Side-chain swaps in a nanobody directed at 8-oxo-dGTP diphosphatase

The target was a bacterial 8-oxo-dGTP diphosphatase: MASKRPTWIPVVTAMIRKGDHVLVGKRPEGHTLAGQWEFPGGKIEIGESPEEALARELQEELGIEAEVGEIQLACTHSYPEVGILLVFFEVRFWKGEPKPVHHTELKWILPEELAKIEIPEANRRLLPKIMELLS

The starting binder was a 119-residue nanobody: QVQLQESGGGLVQAGGSLRLSCAASGSISSFYTMGWYRQAPGKEREFVAAIYSDGTTKYRDSVKGRFTISRDNAKNTVYLQMNSLKPEDTAVYYCAAYLFDKKYVVPYWGQGTQVTVSS

Predicted structure:
């Protein structure tokens, strides 16, 4: 009965907050789930801390130098042969102005608006917890 | 946006062989893993075989030594070679693929192909 263990892919994401609003980006054409809205972030690479990975991703995706804050949530998304370990960080301070370097559009939204826009199914399942954290 | 199409199913006598194919509409080198599942009437869908992006493979114990999963990146196709087939292998076989794209795994499934093994 022994089999290869499923692989877990570590992903960091940012709740970038300005006042009551949080930043979301629209996934670009040519990627999976194109046109859906997401929190910025990406995979942790070998040799990075979670905070280093998130700072790198925010520079790449938005062109900002972010001060990575506290972990807000850690969770998993599981599929039969692969899993995602997902870690959300709060980001309240940064240098620069967020620009859609990766995304087709950026939007500052109120937390309640997350329920009204198209987001990846994995995030929709987390929506009650995400909205609680942003409240 | 990604479509998977299985082919190669059919009727075969016990002890025979079949080769299933799963053609993808996009490059399969971008999939984290691809694999095969099967479902017999009245039973739950079960894992058969998987091939990972690093080339490693995984098999259900009951098919080890009889089934071989492989892929051809140039043809965007994953294969399941099924040898020494048994009536118990009768099922609809589904191709599955898992794409990792930055933050998300997105599962894709084919429509299935029937394999019937007569005694």
């Amino acid at each position: 009965m022994a089999s290869k263990r499923p692989t877990w892919i570590p992903v960091v994401t940012a709740m970038i907050r300005k006042g009551d609003h949080v930043l979301v980006g629209k996934r670009p054409e040519g990627h999976t789930l194109a046109g859906q809205w997401e929190f910025p972030g990406g995979k942790i690479e070998i040799g990075e801390s979670p905070e280093e990975a998130l700072a790198r991703e925010l520079q790449e995706e938005l062109g900002i130098e972010a001060e990575v804050g506290e972990i807000q949530l850690a969770c998993t998304h599981s599929y039969p042969e692969v899993g995602i370990l997902l870690v959300f960080f709060e980001v309240r301070f940064w240098k620069g102005e967020p620009k859609p370097v990766h995304h087709t559009e950026l939007k500052w939204i109120l937390p309640e608006e997350l329920a009204k826009i198209e987001i990846p199914e994995a995030n929709r399942r987390l929506l009650p917890k995400i909205m609680e954290l942003l409240s | 946006q990604v479509q998977l199409q299985e082919s190669g199913g059919g009727l075969v006598q016990a002890g025979g062989s079949l080769r299933l194919s799963c053609a993808a509409s996009g490059s399969i080198s971008s999939f984290y893993t691809m694999g095969w599942y099967r479902q017999a009437p009245g039973k739950e869908r079960e894992f058969v075989a998987a091939i990972y992006s690093d080339g490693t493979t995984k098999y259900r114990d009951s098919v080890k030594g009889r089934f071989t999963i492989s892929r051809d990146n140039a043809k965007n196709t994953v294969y399941l070679q099924m040898n020494s087939l048994k009536p118990e292998d009768t099922a609809v076989y589904y191709c599955a693929a898992y794409l990792f794209d930055k933050k998300y795994v997105v599962p894709y499934w084919g429509q299935g192909t029937q394999v019937t093994v007569s005694s």

In the starting model, the binder's CDR3 loop entered a target pocket that combined hydrophobic residues (Ile9, Val11, Ile84) with charged ones (Arg27, Glu38, Glu57, Glu61). CDR3 and framework residues also lay against the target's Tyr79 to Val82 stretch, while CDR1 and CDR2 reached its N-terminal segment. Residues are numbered sequentially along each chain, not by an antibody scheme. All structures and binding effects were computed rather than measured, and may be mistaken.

1. Under V105G, the interface was predicted to become much weaker. The binder's Val105 had rested against target Tyr79, Val82 and Ile84, with a backbone hydrogen bond to Tyr79. The variant could not be placed reliably, perhaps because glycine removed hydrophobic surface and loosened the loop. The starting design was retained.

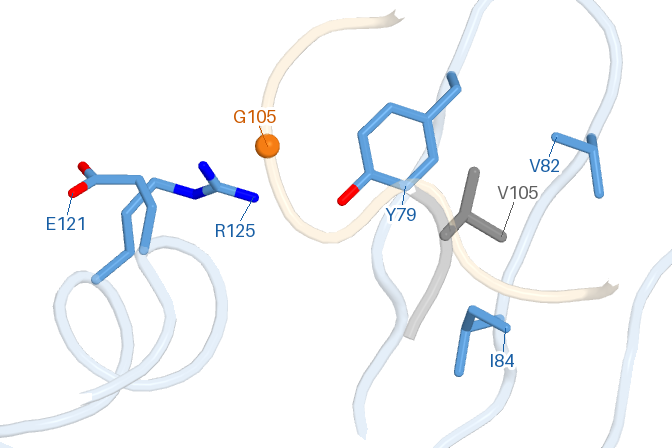
V105G laid onto the earlier pose, with the old side chain gray, the new residue orange and target residues, including Tyr79, Val82 and Ile84, blue. Dashes in these pictures mark polar contacts in a single prediction; the text counts only contacts that most of the models share.

2. Two swaps were made, K58Y and V106T, and the computed outcome for binding was an improvement. Binder position 58 exchanged a salt bridge with target Glu81 for packing against Lys4 and Arg5 and a hydrogen bond to the Arg5 backbone. An uncharged ring may suit that basic segment better than lysine. Binder Tyr37 took up a hydrogen bond to Glu81, while position 106 left target Leu33 and only grazed Thr32. Both swaps were carried forward, their separate contributions unknown.

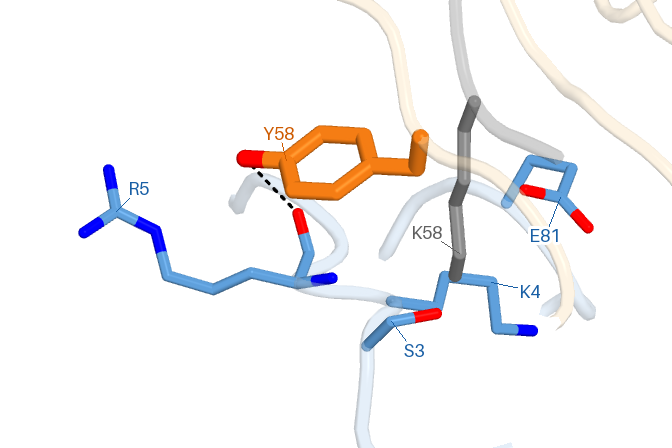
K58Y with target Ser3, Lys4, Arg5 and Glu81.

3. F100W, when placed in the best design so far, shifted predicted binding very unfavorably. Binder Phe100 had fitted among target Ile9, Val11, Lys43 and Ile84. No dependable arrangement emerged with tryptophan, suggesting that its larger ring exceeded the available space, and the swap was dropped.

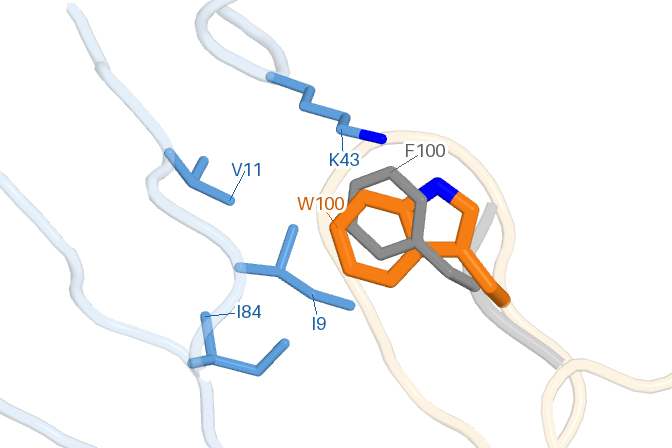
F100W with target Ile9, Val11, Lys43 and Ile84.

4. The design with Y58W and Y104S was expected to be about as able to bind as the best so far. Binder Trp58 spread across target Lys4, Arg5 and Pro6 but lacked tyrosine's hydrogen bond. Ser104 gave up Tyr104's contact with target Pro120 and hydrogen bond to Asn123, and scarcely reached Arg27 and Leu33. Gains elsewhere, including a salt bridge from binder Asp54 to target Lys4, may have compensated. Neither swap was kept.

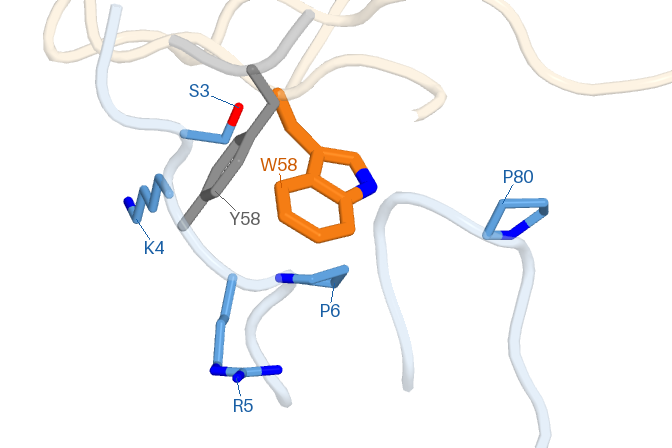
Y58W beside target Lys4, Arg5 and Pro6.

5. Under T56S and K103Q, the modelled interface became stronger. Binder Lys103 had formed a salt bridge with target Glu38 but lay close to the like charge of Arg27. Glutamine stayed against target Val11 and Gly41 and hydrogen-bonded to the Phe39 backbone, plausibly relieving repulsion while remaining polar. Binder position 56 made no consistent contact before or after, although its effect was not isolated. Both swaps were adopted.

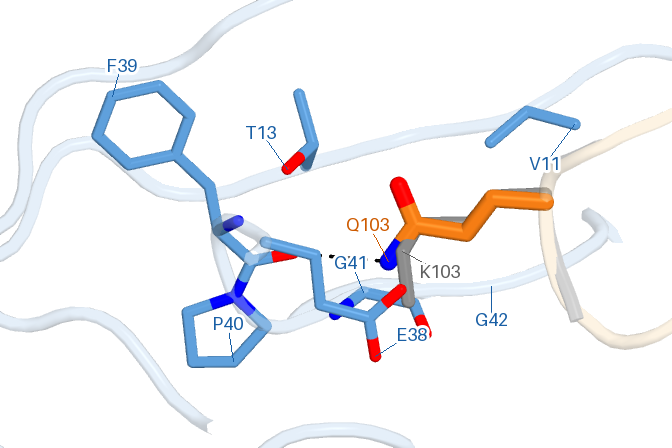
K103Q among target Val11, Glu38, Phe39 and Gly41.

6. The binder received T57M and Q103W, and the predicted outcome was a steep decline. Its Thr57 had no settled target partner, whereas Gln103 lay within the pocket, so crowding by tryptophan seemed the likelier cause. The complex was too uncertain to confirm this, and both swaps were discarded.

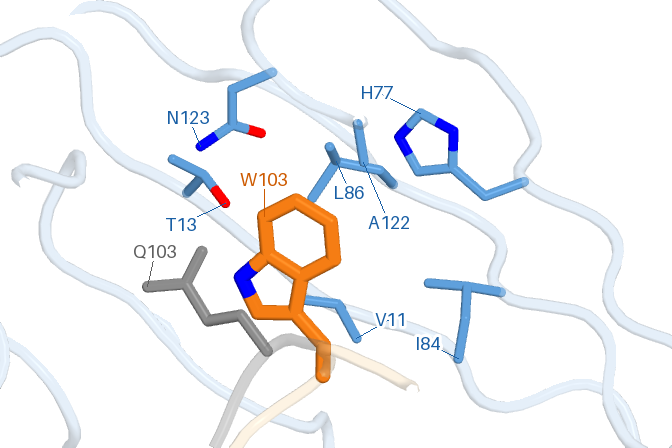
Q103W with target Val11, Thr13, Ile84 and Leu86.

7. T57Q, when placed in the best design so far, left computed binding about where it was. Neither residue engaged the target consistently, which probably explains the indifference, although binder Tyr58 lost its contact with target Arg5. Threonine was retained.

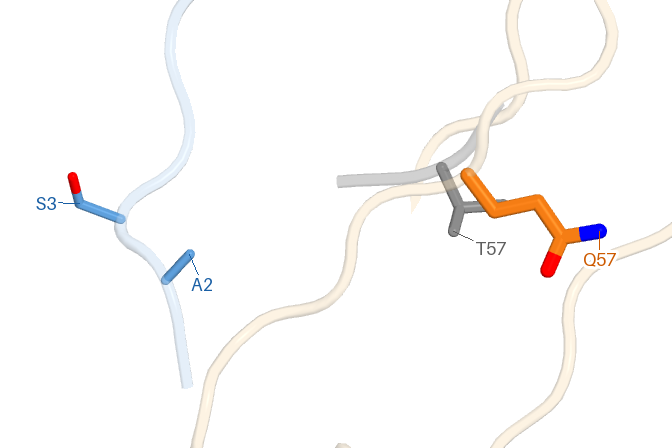
T57Q near target Ala2 and Ser3.

8. Y104P with T106K was expected to leave the binder far less able to bind. Its Tyr104 had contacted target Arg27, Leu33, Glu38, Pro120 and Asn123, while Thr106 only brushed target Thr32. The variant had no trustworthy placement and was set aside. Since serine at 104 had been tolerated in design 4, proline's backbone constraint or the added charge may have mattered more than losing the ring.

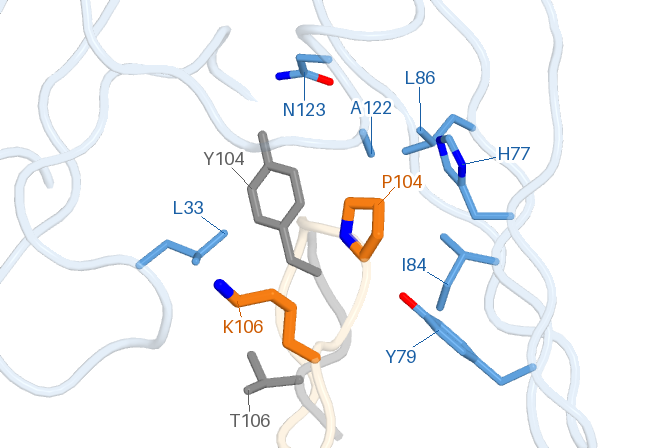
Y104P and T106K with target Leu33, Tyr79, Ala122 and Asn123.

9. Under S56G and F100L, the predicted interface became neither clearly stronger nor weaker. Of phenylalanine's target partners, binder Leu100 kept only Ile9, and Gly56 skimmed target Ala2 and Lys4. Leucine may have preserved enough hydrophobic character, helped by new contacts elsewhere, such as binder Phe47 against target Pro80. The pair was not taken forward.

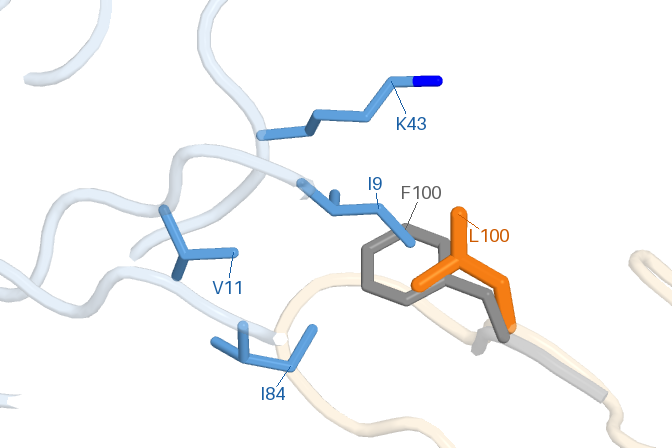
F100L with target Ile9, Val11, Lys43 and Ile84.

10. D101I and V105A were introduced together, and the computed outcome was a large decline. Binder Asp101 had made a salt bridge with target Arg27 and hydrogen bonds to His31 and Thr32, chemistry that an isoleucine side chain cannot supply. Alanine also offered less surface to target Tyr79, Val82 and Ile84. Either loss could explain why no reliable complex emerged, and neither swap was kept.

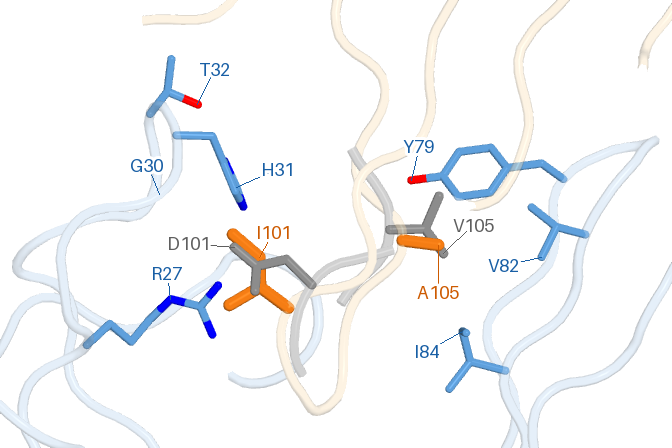
D101I and V105A with target Arg27, His31, Thr32, Tyr79, Val82 and Ile84.

11. Y98L, when placed in the best design so far, shifted predicted binding very favorably. Leucine kept contact with target Tyr79 and Glu81 but released Pro80 and Val82. Binder Thr33 and Ala50 now met target Glu81, and binder Phe47 met Pro80, although Val105 lost its backbone hydrogen bond to target Tyr79. The smaller side chain may have let the surrounding binder surface settle more closely onto this stretch. The swap was carried forward.

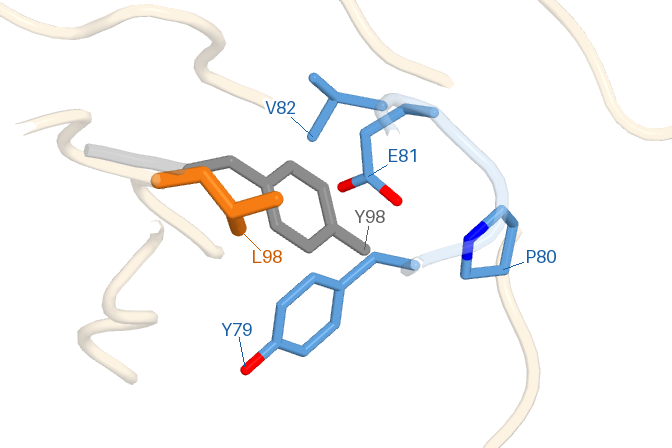
Y98L against target Tyr79, Pro80, Glu81 and Val82.

12. The F100S variant was expected to be less able to bind. Serine hydrogen-bonded to target Lys43 but abandoned the ring's packing against Ile9, Val11 and Ile84. Together with the tryptophan and leucine results, this suggested a preference for a hydrophobic side chain of limited size. Phenylalanine stayed.

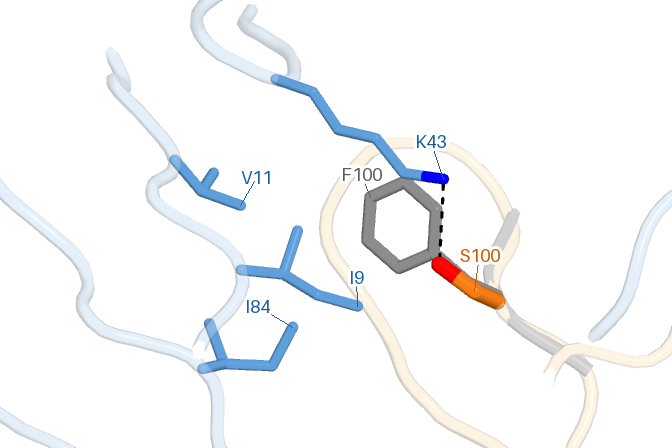
F100S with target Ile9, Val11, Lys43 and Ile84.

13. Under D101A, the modelled interface became much weaker. The salt bridge to target Arg27 and the hydrogen bonds to Arg27, His31 and the Thr32 backbone gave way to glancing contacts. Binder Tyr32 also lost its hydrogen bond to target Thr7. Because this swap was made alone, it pointed to binder Asp101 as an anchor, and the aspartate was retained.

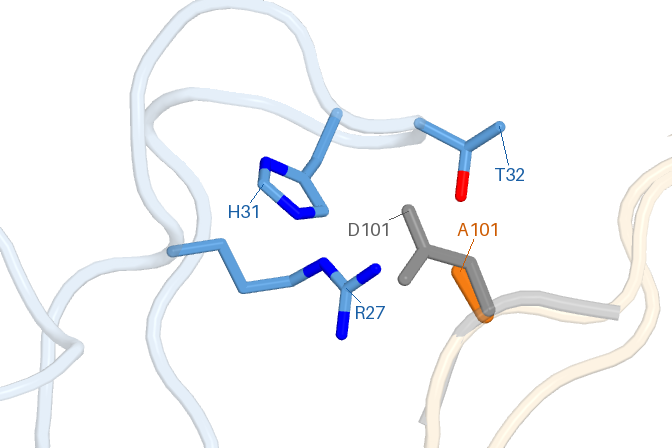
D101A with target Arg27, His31 and Thr32.

14. The swaps T33S and Y58D were made, and the predicted outcome was a sharp decline. Binder Thr33 and Tyr58 had both leaned on target Glu81, and Tyr58 on Pro6 as well. Ser33 hardly reached Glu81, and Asp58 only grazed target Lys4. Lost packing, or an acid brought near Glu81, could have been responsible. Both swaps were dropped.

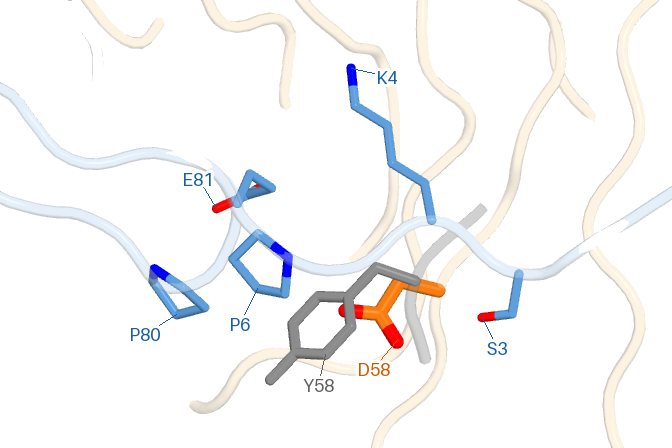
Y58D with target Lys4, Pro6 and Glu81.

15. D101L, when placed in the best design so far, shifted computed binding very unfavorably. Leucine lay against target His31 but reproduced none of aspartate's polar interactions, and it was rejected. Its greater bulk did not remedy the loss seen with alanine, implying that this site depended on charge and hydrogen bonding.

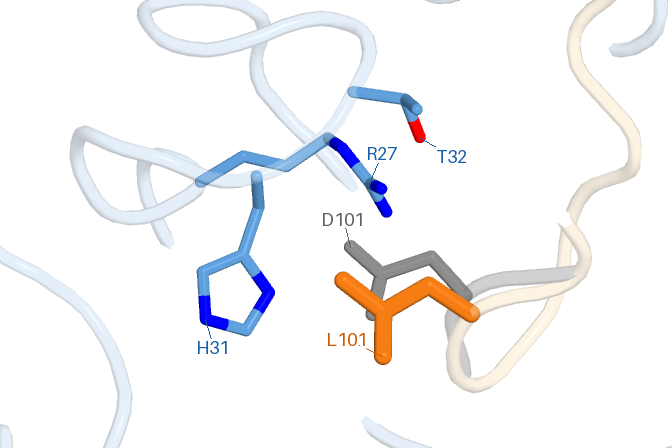
D101L with target Arg27, His31 and Thr32.

16. K102T was expected to leave the binder about as able to bind as before. Salt bridges to target Glu57 and Glu61 were replaced by a hydrogen bond to Arg27, and binder Tyr37 gained contact with target Pro80. The bridges were either offset by these gains or perhaps worth little after the cost of shedding water. Lysine was kept.

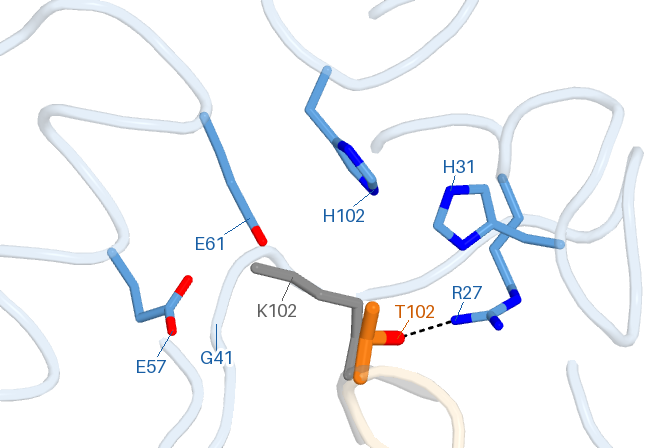
K102T with target Arg27, Glu57 and Glu61.

17. Under T33H and Q103L, the interface was predicted to become much weaker. Binder Leu103 contacted target Val11, Gly41 and Gly42 but lacked glutamine's hydrogen bonds to Glu38 and the Phe39 backbone. Binder His33 added a hydrogen bond to target Glu81, while binder Tyr52 lost its packing there. Unpaired polar groups in the pocket or crowding near Glu81 might explain the result. Neither swap was adopted.

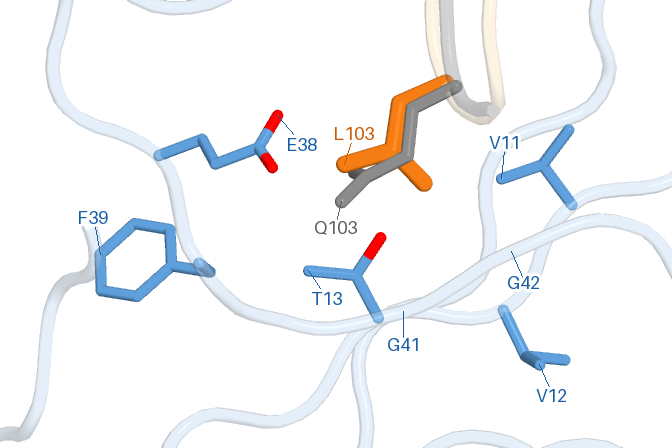
Q103L among target Val11, Glu38, Phe39, Gly41 and Gly42.

18. The binder received Y52R and T57V, and the computed outcome was a decline. Its Tyr52 had rested on target Lys4 and Glu81 and hydrogen-bonded to the Glu81 backbone, whereas arginine offered only a hydrogen bond to Thr7. Binder Val57 preserved the backbone pairing with target Lys4, making loss of the ring the likelier, though unproven, cause. Both swaps were discarded.

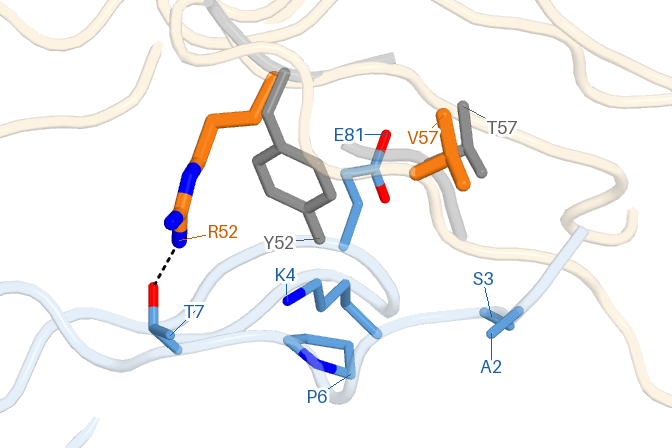
Y52R and T57V with target Lys4, Thr7 and Glu81.

The best design overall carried T56S, K58Y, Y98L, K103Q and V106T, and was predicted to bind far better than the starting nanobody, with a confidently modelled interface: QVQLQESGGGLVQAGGSLRLSCAASGSISSFYTMGWYRQAPGKEREFVAAIYSDGSTYYRDSVKGRFTISRDNAKNTVYLQMNSLKPEDTAVYYCAALLFDKQYVTPYWGQGTQVTVSS

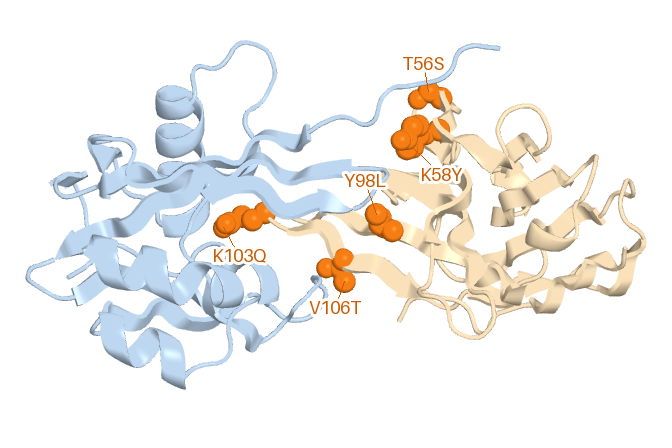
The whole final complex, with the target pale blue, the binder pale orange and side chains that differ from the start as orange spheres.

Against this target, the predictions favored a CDR3 matched to the mixed chemistry of the pocket. That meant aspartate at binder position 101 for target Arg27, His31 and Thr32, and a neutral, polar glutamine at 103 near target Glu38 and Phe39. The hydrophobic surface around target Ile9, Val82 and Ile84 was best served by phenylalanine, or possibly leucine, at 100 and valine at 105. Around target Tyr79 to Glu81, leucine was strongly preferred to tyrosine at binder position 98, and paired swaps suggested keeping aromatic residues at 52 and 58. Binder positions 56, 57 and 102 appeared more permissive.

The predictions disfavored nonpolar residues at binder position 101, tryptophan or serine at 100, and glycine at 105. On the less direct evidence of paired swaps, they also argued against tryptophan or leucine at 103, proline at 104, aspartate at 58 and arginine at 52.